# Side-chain swaps in an antibody against elongation factor P

The target was elongation factor P from Paracoccaceae, possibly a single domain of it: MFRDTDGIAFDNEQGDRARRLFAAVVMAVMEDAVKEEKKTGRGASDLASWARSRDGRTVLSCAGIEPNERSISGMISYVRSGGRQGMSDGREELPEAA

The starting antibody Fv, numbered sequentially along each chain: VH: QVQLVQSGAEVKKPGASVKVSCKASGYTFTDSFMHWVRQAPGQGLEWIGKIDPGDGRTHFNQKFEDRATLTVDRSTSTVYMELSSLRSEDTAVYYCAKNNFLRLGYWGQGTTVTVSS VL: DIQMTQSPSSLSASVGDRVTITCRTSGNILSLLAWYQQKPGKAPKLLIYNAKFLADAVPSRFSGSGSGTDYTLTISSLQPEDFATYYCQHLSLSYATFGGGTKVEIK

Backbone model:
Amino acid sequence: MFRDTDGIAFDNEQGDRARRLFAAVVMAVMEDAVKEEKKTGRGASDLASWARSRDGRTVLSCAGIEPNERSISGMISYVRSGGRQGMSDGREELPEAA
Amino acid sequence: QVQLVQSGAEVKKPGASVKVSCKASGYTFTDSFMHWVRQAPGQGLEWIGKIDPGDGRTHFNQKFEDRATLTVDRSTSTVYMELSSLRSEDTAVYYCAKNNFLRLGYWGQGTTVTVSS
Amino acid sequence: DIQMTQSPSSLSASVGDRVTITCRTSGNILSLLAWYQQKPGKAPKLLIYNAKFLADAVPSRFSGSGSGTDYTLTISSLQPEDFATYYCQHLSLSYATFGGGTKVEIK
Repeated sequence: MFRDTDGIAFDNEQGDRARRLFAAVVMAVMEDAVKEEKKTGRGASDLASWARSRDGRTVLSCAGIEPNERSISGMISYVRSGGRQGMSDGREELPEAA
Repeated sequence: QVQLVQSGAEVKKPGASVKVSCKASGYTFTDSFMHWVRQAPGQGLEWIGKIDPGDGRTHFNQKFEDRATLTVDRSTSTVYMELSSLRSEDTAVYYCAKNNFLRLGYWGQGTTVTVSS
Repeated sequence: DIQMTQSPSSLSASVGDRVTITCRTSGNILSLLAWYQQKPGKAPKLLIYNAKFLADAVPSRFSGSGSGTDYTLTISSLQPEDFATYYCQHLSLSYATFGGGTKVEIK
């Protein structure tokens, strides 16, 4: 899955791949929350509950998103807005990795 | 390590209710969703629902929404699944499964529920 | 809600064969797909998560691939212990869906 490279380059490349994978997972979760919000009105609250869980915080951290209330509030706003009028996957809203 | 131990087999009549327990150990109970999945004899896997043990929030497959209840006892690290108004088609093995980031990495041993007159 | 269609529903193969099982989804699931193995009388066992990553202690003859709406589980050289039923699964924040299963029988 991951391939070896130079020590420093290896860590950067594997870290970048892992970050992109977890970021894609965050976007998929947010897309599902948008759909659920439209169907039942519970999408944002379910997303927030997940984001505050250990699993959710771990995914956010691995994606480069600090799992704090500011980040979660932004995710809630995204879901309640219906994905900002059809913004695909929400990549523009992800914080840059530290 | 992570272990999910379920209560024993149940035999019920149509119209009754059943309550199956799932005791978790080896991780922080409130850190992961717990899912319930069933499998009728010779059939595939069917998702029933999930609960966040941290705040008690639940989601259900619409098929079960009217009849299924999920609760937790945080002091014993145990999740309960109750299914009411049982029918013969509810005969199945019922599994609890621990969420590991949008996948079910650990499963209980299963609880057989038989509904017959 | 995402519908999951597995094919084939069953297959027979010989030890050493390459086996391919497919899972097609009604909408793009962004590789949020897992594969499970279930042997008779036992709980399912996670094999693959996020479409392509092997779970702990899963033999390297198992691999997952695909994206979007089309996903594949491959067993590169079938072993006698691989007789089982295989399920794909999409798990989202609000719901989970399993494919109908593929029973693999050893000739």

All structures and outcomes here were computed, not measured, with each effect judged by comparing predicted interfaces.

## Candidate 1: heavy Arg57, light Ile29

Heavy Arg57→Tyr in CDR-H2, paired with light Ile29→Val in CDR-L1, ranked lower than the starting design, which remained the baseline. One swap replaced a positive charge with an aromatic ring, and the other trimmed a methyl group. The model could not place either antibody reliably on the target, so contacts offered no explanation.

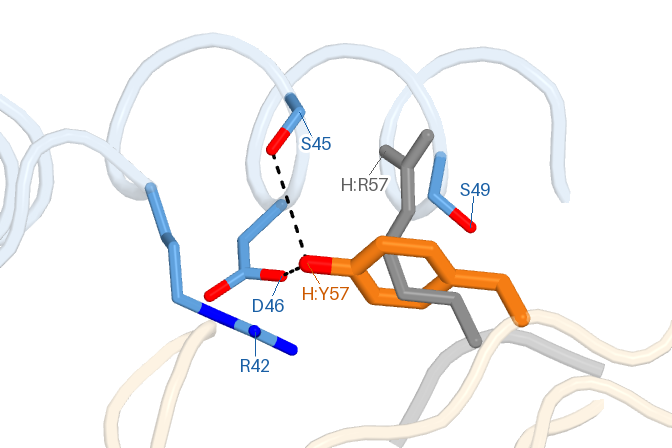
Heavy Arg57→Tyr with target Arg42, Ser45, Asp46 and Ser49, showing the old side chain in gray, the new in orange and target residues in blue. Here and below, any dashes link polar atoms that lie close in one sampled model; the discussion ignores those that don't recur across predictions.

## Candidate 2: heavy Arg57

With heavy Arg57→Ser alone, the antibody was less likely to bind, by the model. A short hydroxyl side chain gave up arginine's reach and charge, but with the docking still uncertain, the drop could not be tied to either.

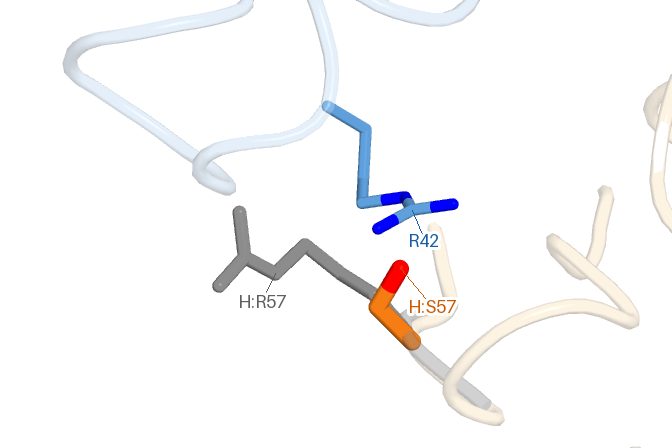
Heavy Arg57→Ser with target Arg42, the old binder overlaid on the new pose.

## Candidate 3: heavy Asp55 and His59

Two CDR-H2 swaps, heavy Asp55→Ser and His59→Pro, were together predicted to impair binding. Serine removed a negative charge, while proline restricts the backbone and cannot donate a hydrogen bond. No dependable pose emerged to show which mattered.

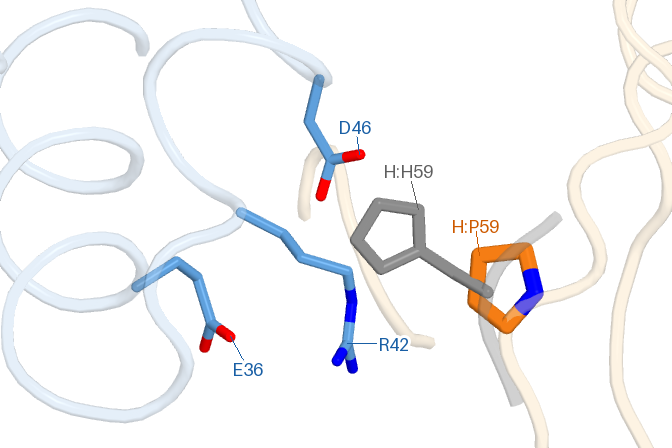
Heavy His59→Pro with target Glu36, Arg42 and Asp46.

## Candidate 4: heavy Arg57, light Ser92

The modelled interface deteriorated when heavy Arg57→His was combined with light Ser92→Tyr in CDR-L3. Both swaps introduced rings, the second in place of a much smaller side chain. The antibody's position remained unresolved, as did the cause.

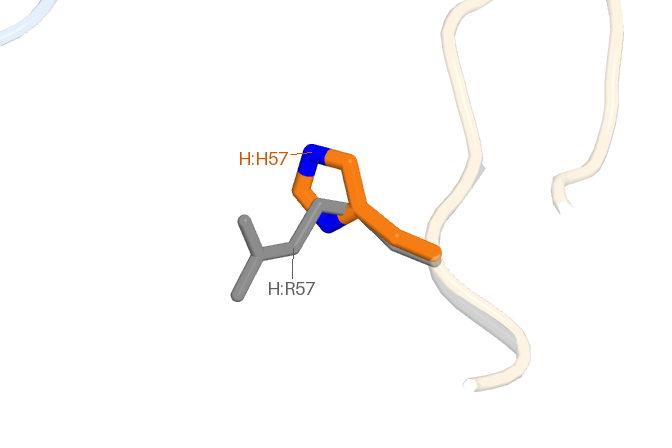
Heavy Arg57→His, the old binder overlaid on the new pose, with no target residue near enough to draw.

## Candidate 5: heavy Phe101

Heavy Phe101→Thr in CDR-H3 ranked lower. Threonine offers far less nonpolar surface than phenylalanine, which may have mattered in a loop that often sits at the centre of an antibody interface. There were no trustworthy contacts to confirm this.

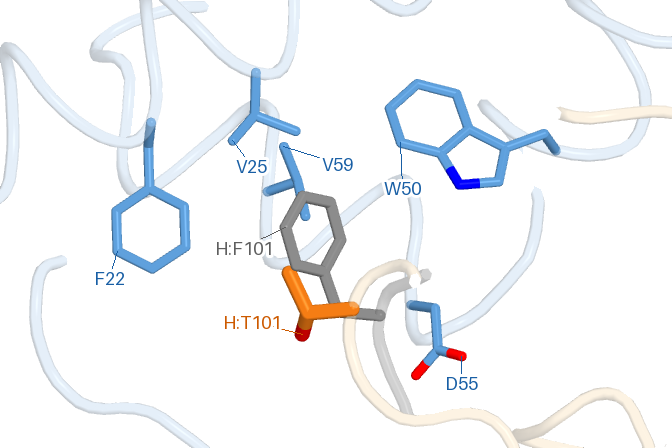
Heavy Phe101→Thr with target Phe22, Val25, Trp50, Asp55 and Val59.

## Candidate 6: heavy Asn99 and Phe101

Heavy Asn99→Lys with heavy Phe101→Val left the ranking about level, and the baseline stayed. CDR-H3 gained a positive charge and kept a smaller hydrophobic residue at 101. Without a settled pose, two neutral swaps could not be told from two that cancelled out.

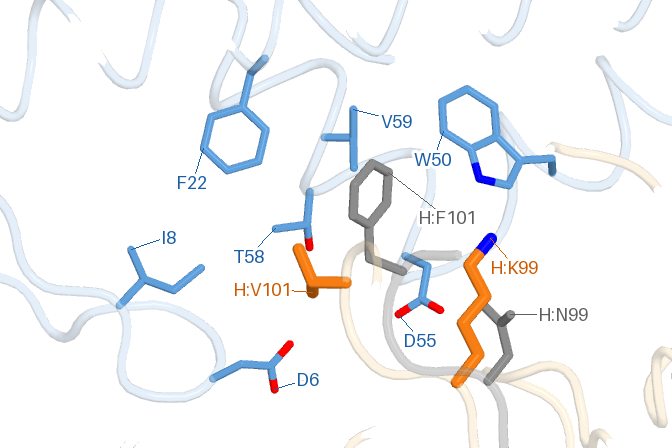
Heavy Phe101→Val and Asn99→Lys with target Asp6, Ile8, Phe22, Trp50, Asp55, Thr58 and Val59.

## Candidate 7: light His90

Light His90→Asn made binding less likely, by the model. This position near the base of CDR-L3 often supports the loop's shape, so the effect may have been indirect, though the docking was too uncertain to tell.

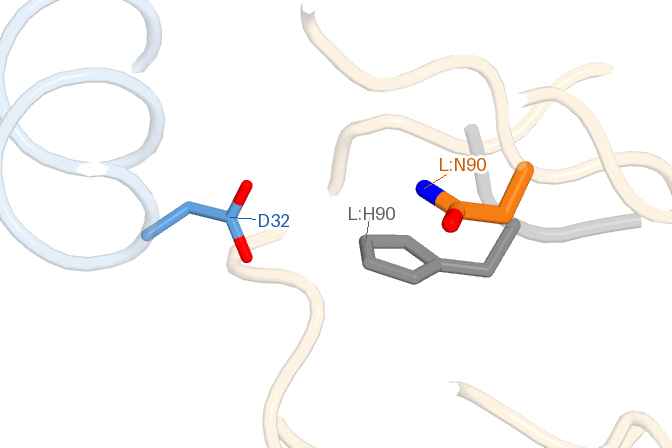
Light His90→Asn with target Asp32.

## Candidate 8: heavy Asp31, light Ser94

Heavy Asp31→Asn in CDR-H1 and light Ser94→Gly in CDR-L3 together ranked below the baseline. The first removed a charge while keeping the shape, and the second removed a hydroxyl and freed the backbone. Neither could be linked to a reliable contact.

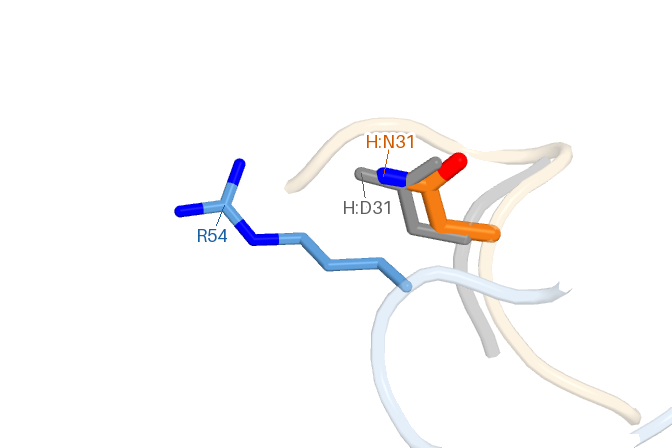
Heavy Asp31→Asn with target Arg54.

## Candidate 9: heavy Asp31 and Asn100

Combining heavy Asp31→Ser with heavy Asn100→Glu was predicted to impair binding. In effect, a negative charge moved from CDR-H1 to CDR-H3. Both candidates lacking heavy Asp31 had now fallen behind, but each carried a second swap and neither docked convincingly.

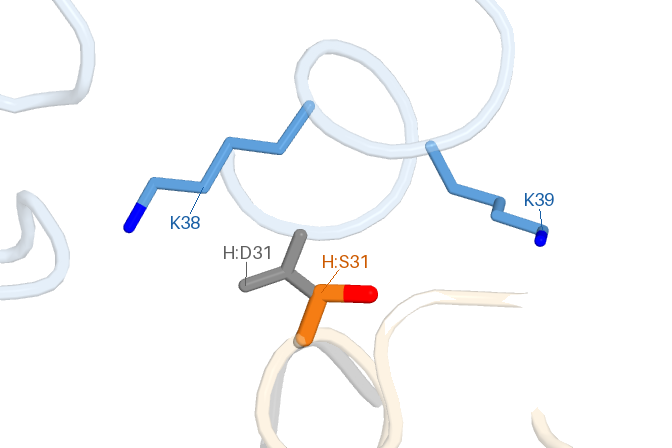
Heavy Asp31→Ser with target Lys38 and Lys39, the old binder overlaid on the new pose.

## Candidate 10: light Leu30 and Leu32

After light Leu30→Lys and Leu32→Phe, the modelled interface deteriorated. CDR-L1 had exchanged two aliphatic side chains for a charge and a bulkier ring. The placement was again too doubtful to explain the result.

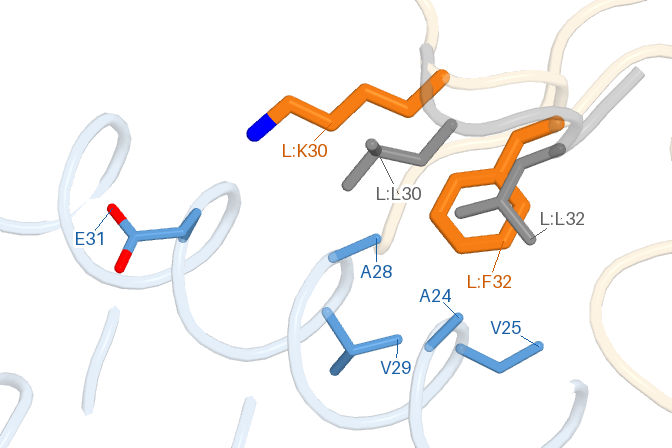
Light Leu32→Phe and Leu30→Lys with target Ala24, Val25, Ala28, Val29 and Glu31.

## Candidate 11: heavy Asp52, light Leu54

Heavy Asp52→Ser in CDR-H2, with light Leu54→Ile in CDR-L2, ranked higher and became the new baseline. The model could now place the antibody, yet neither new residue touched the target consistently. Removing an acid may have helped CDR-H2 approach a surface bearing target Asp46, or either swap may have adjusted a loop. The contacts did not explain the gain or divide the credit.

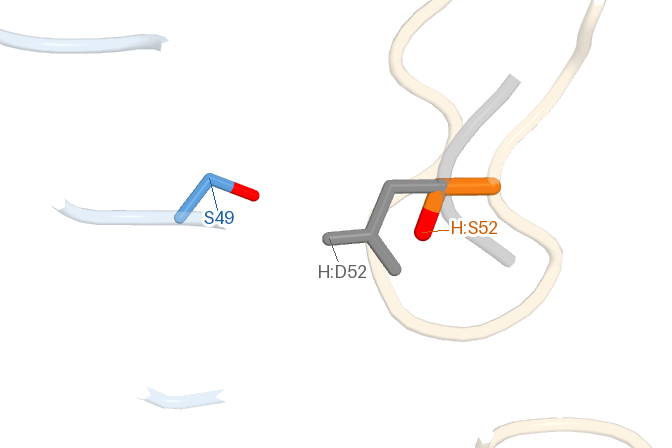
Heavy Asp52→Ser with target Ser49.

## Candidate 12: heavy Ser32

Heavy Ser32→Tyr in CDR-H1 made the antibody less likely to bind, by the model, and was dropped. Serine had only grazed target Asp55, whereas the tyrosine rested against target Arg54 and Asp55. Elsewhere, light Asp1 lost its salt bridge to target Lys39. In this background, the extra packing may not have repaid that distant loss.

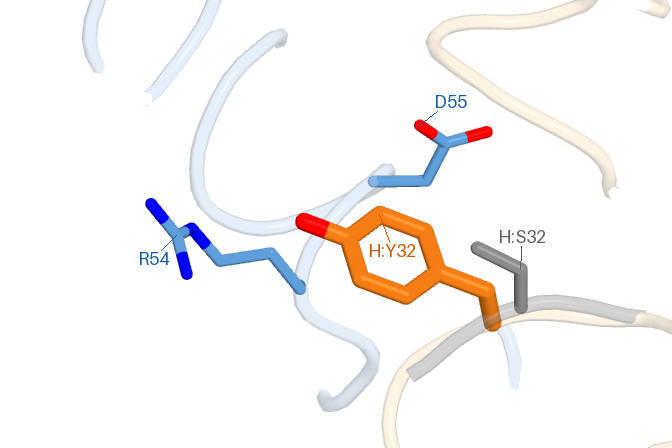
Heavy Ser32→Tyr with target Arg54 and Asp55.

## Candidate 13: heavy Arg57

Heavy Arg57→Tyr, this time alone, ranked far higher and was carried forward. Arginine had formed a salt bridge with target Asp46 and a hydrogen bond with target Ser45, but it also sat near the like charge of target Arg42. Tyrosine hydrogen-bonded to all three and to the backbone of target Asp46, and extended the packing along that helix to target Ser49.

Heavy Asp31 and Ser32 also gained hydrogen bonds to target Asp55, and heavy Phe33 settled against target Ser49. Backbone hydrogen bonds from heavy Phe101 to target Asp55 and from light Leu93 to target Asp32 were lost.

A neutral, polar ring plausibly suited this patch of mixed charges. Context seemed to matter, though: tyrosine with light Val29, serine alone, and histidine with light Tyr92 had all ranked lower in the starting antibody.

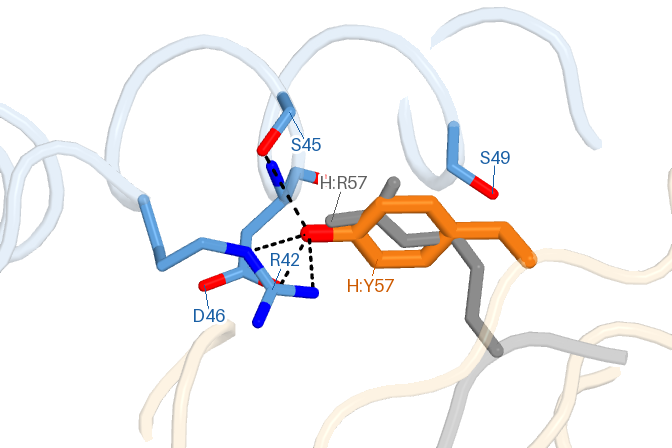
Heavy Arg57→Tyr with target Arg42, Ser45, Asp46 and Ser49.

## Candidate 14: heavy Ser32 and Asp55

With heavy Ser32→Tyr and heavy Asp55→Glu, the modelled interface deteriorated sharply, and the baseline held. Tyrosine traded serine's hydrogen bond to target Asp55 for packing against target Arg54 and Asp55. The longer glutamate kept aspartate's hydrogen bond to target Ser49.

The pose shifted, however, costing the backbone hydrogen bond between heavy Asp31 and target Asp55, along with light Ser92's packing against target Asp32. Two larger side chains may have pushed the antibody out of register, but neither could be blamed alone.

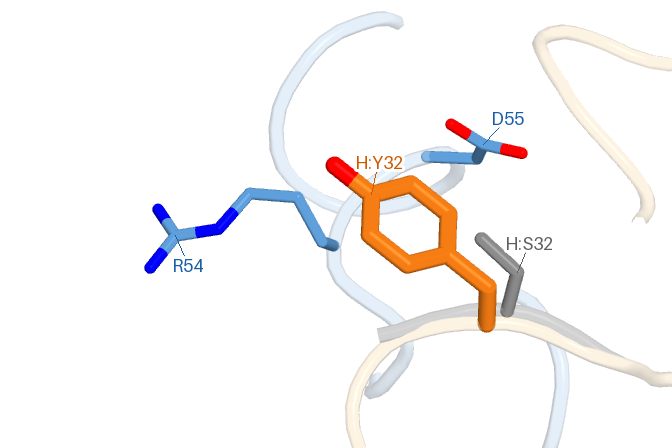
Heavy Ser32→Tyr with target Arg54 and Asp55.

## Candidate 15: heavy Ser32 and Leu102

Heavy Ser32→Tyr, paired with heavy Leu102→Phe in CDR-H3, was predicted to improve binding, and both swaps joined the baseline. Tyrosine again exchanged a hydrogen bond for packing against target Arg54 and Asp55. Leucine had only brushed target Val25, Val29 and Trp50, while phenylalanine packed against both valines.

This pose also shifted. Heavy Glu65, in the framework, gained a salt bridge to target Arg42, and heavy Asn99 and the backbone of heavy Phe101 gained hydrogen bonds to target Asp55. Heavy Asp31 lost its backbone bond to target Asp55, and heavy Tyr57 lost its bonds to target Arg42 and Ser45.

Given tyrosine's earlier showings, filling the hydrophobic patch was a tempting explanation. But heavy Phe102 was never tried alone, so the credit belonged to the pair.

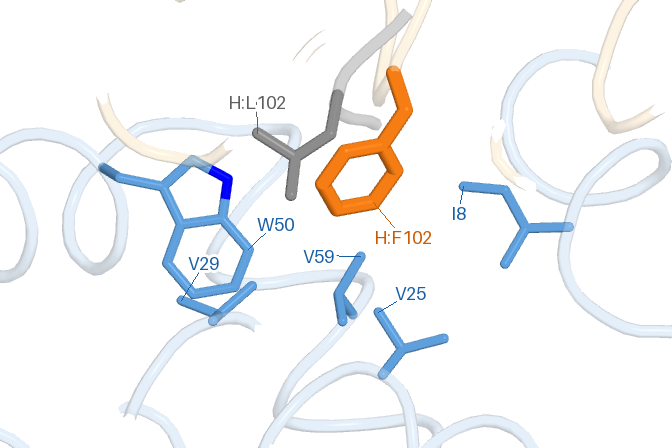
Heavy Leu102→Phe with target Ile8, Val25, Val29, Trp50 and Val59.

## Candidate 16: heavy Asn99

The modelled interface improved with heavy Asn99→Gln, which was kept. Asparagine had hydrogen-bonded to target Asp55, whereas the longer glutamine made only glancing contact. Meanwhile, light Leu93 gained packing against target Asp32. The local contacts did not account for the gain, which may have come from a subtle reseating of the loops.

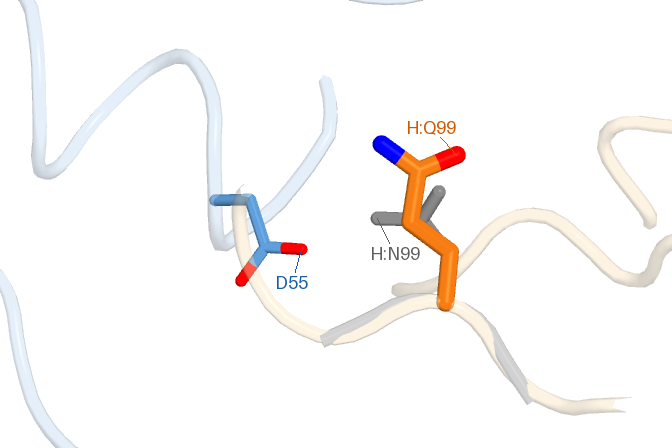
Heavy Asn99→Gln with target Asp55.

## Candidate 17: light Tyr95

Light Tyr95→Arg in CDR-L3 left predicted binding about the same and was not adopted. Tyrosine had both packed against and hydrogen-bonded to target Glu36. Arginine formed a salt bridge there instead, and light Asp1 no longer sat near that acid's like charge. However, the new positive charge lay close to target Lys39, so gains and costs probably offset each other.

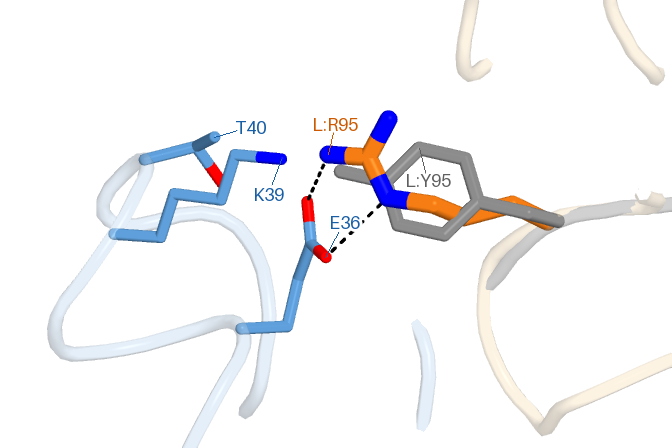
Light Tyr95→Arg with target Glu36, Lys39 and Thr40.

## The final design

Candidate 16 was the best overall, ranking far higher than the start, with a confidently predicted interface. It carried heavy Ser32→Tyr, Asp52→Ser, Arg57→Tyr, Asn99→Gln and Leu102→Phe, plus light Leu54→Ile.

Its sequence: VH: QVQLVQSGAEVKKPGASVKVSCKASGYTFTDYFMHWVRQAPGQGLEWIGKISPGDGYTHFNQKFEDRATLTVDRSTSTVYMELSSLRSEDTAVYYCAKQNFFRLGYWGQGTTVTVSS VL: DIQMTQSPSSLSASVGDRVTITCRTSGNILSLLAWYQQKPGKAPKLLIYNAKFIADAVPSRFSGSGSGTDYTLTISSLQPEDFATYYCQHLSLSYATFGGGTKVEIK

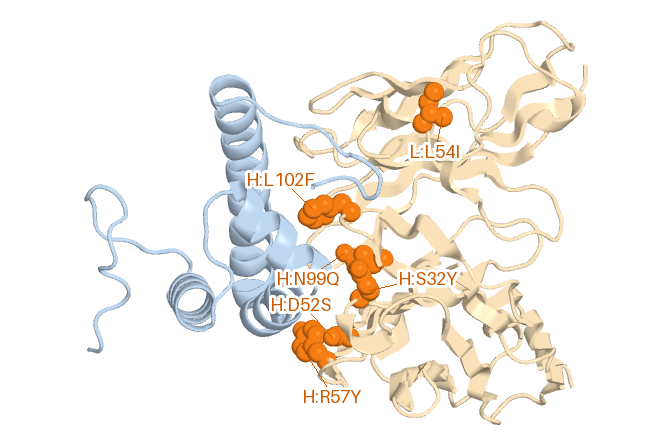
The final complex, with the target in pale blue, the binder in pale orange and the changed side chains as orange spheres.

## What the predictions favored

The predictions favored hydrophobic side chains against the target's nonpolar helical surface. Heavy Phe102 covered target Val25 and Val29, and heavy Phe101 met target Phe2, Thr58 and Val59. Heavy Phe33 and light Leu93 lay against target Trp50, while light Leu30 and Leu32 met target Ala24 and Val25, respectively.

Around target Asp46, the model favored polar partners: heavy Tyr57, the clearest single gain, alongside heavy Lys50, heavy His59 and light Ser94. Acids paired with the target's basic residues: heavy Asp31 with target Arg54, heavy Glu65 with target Arg42, and light Asp1 with target Lys39. Most of these contacts came from residues never varied alone, so their individual worth remained unknown.

The predictions argued against relying on arginine where the target set an acid beside a base, as at Asp46 and Arg42 or Glu36 and Lys39. Tyrosine did at least as well at both sites once the antibody was docked. They also cautioned against adding bulk at heavy 32 in isolation or together with glutamate at heavy 55. Tyrosine at heavy 32 was favored only when it arrived with phenylalanine at heavy 102.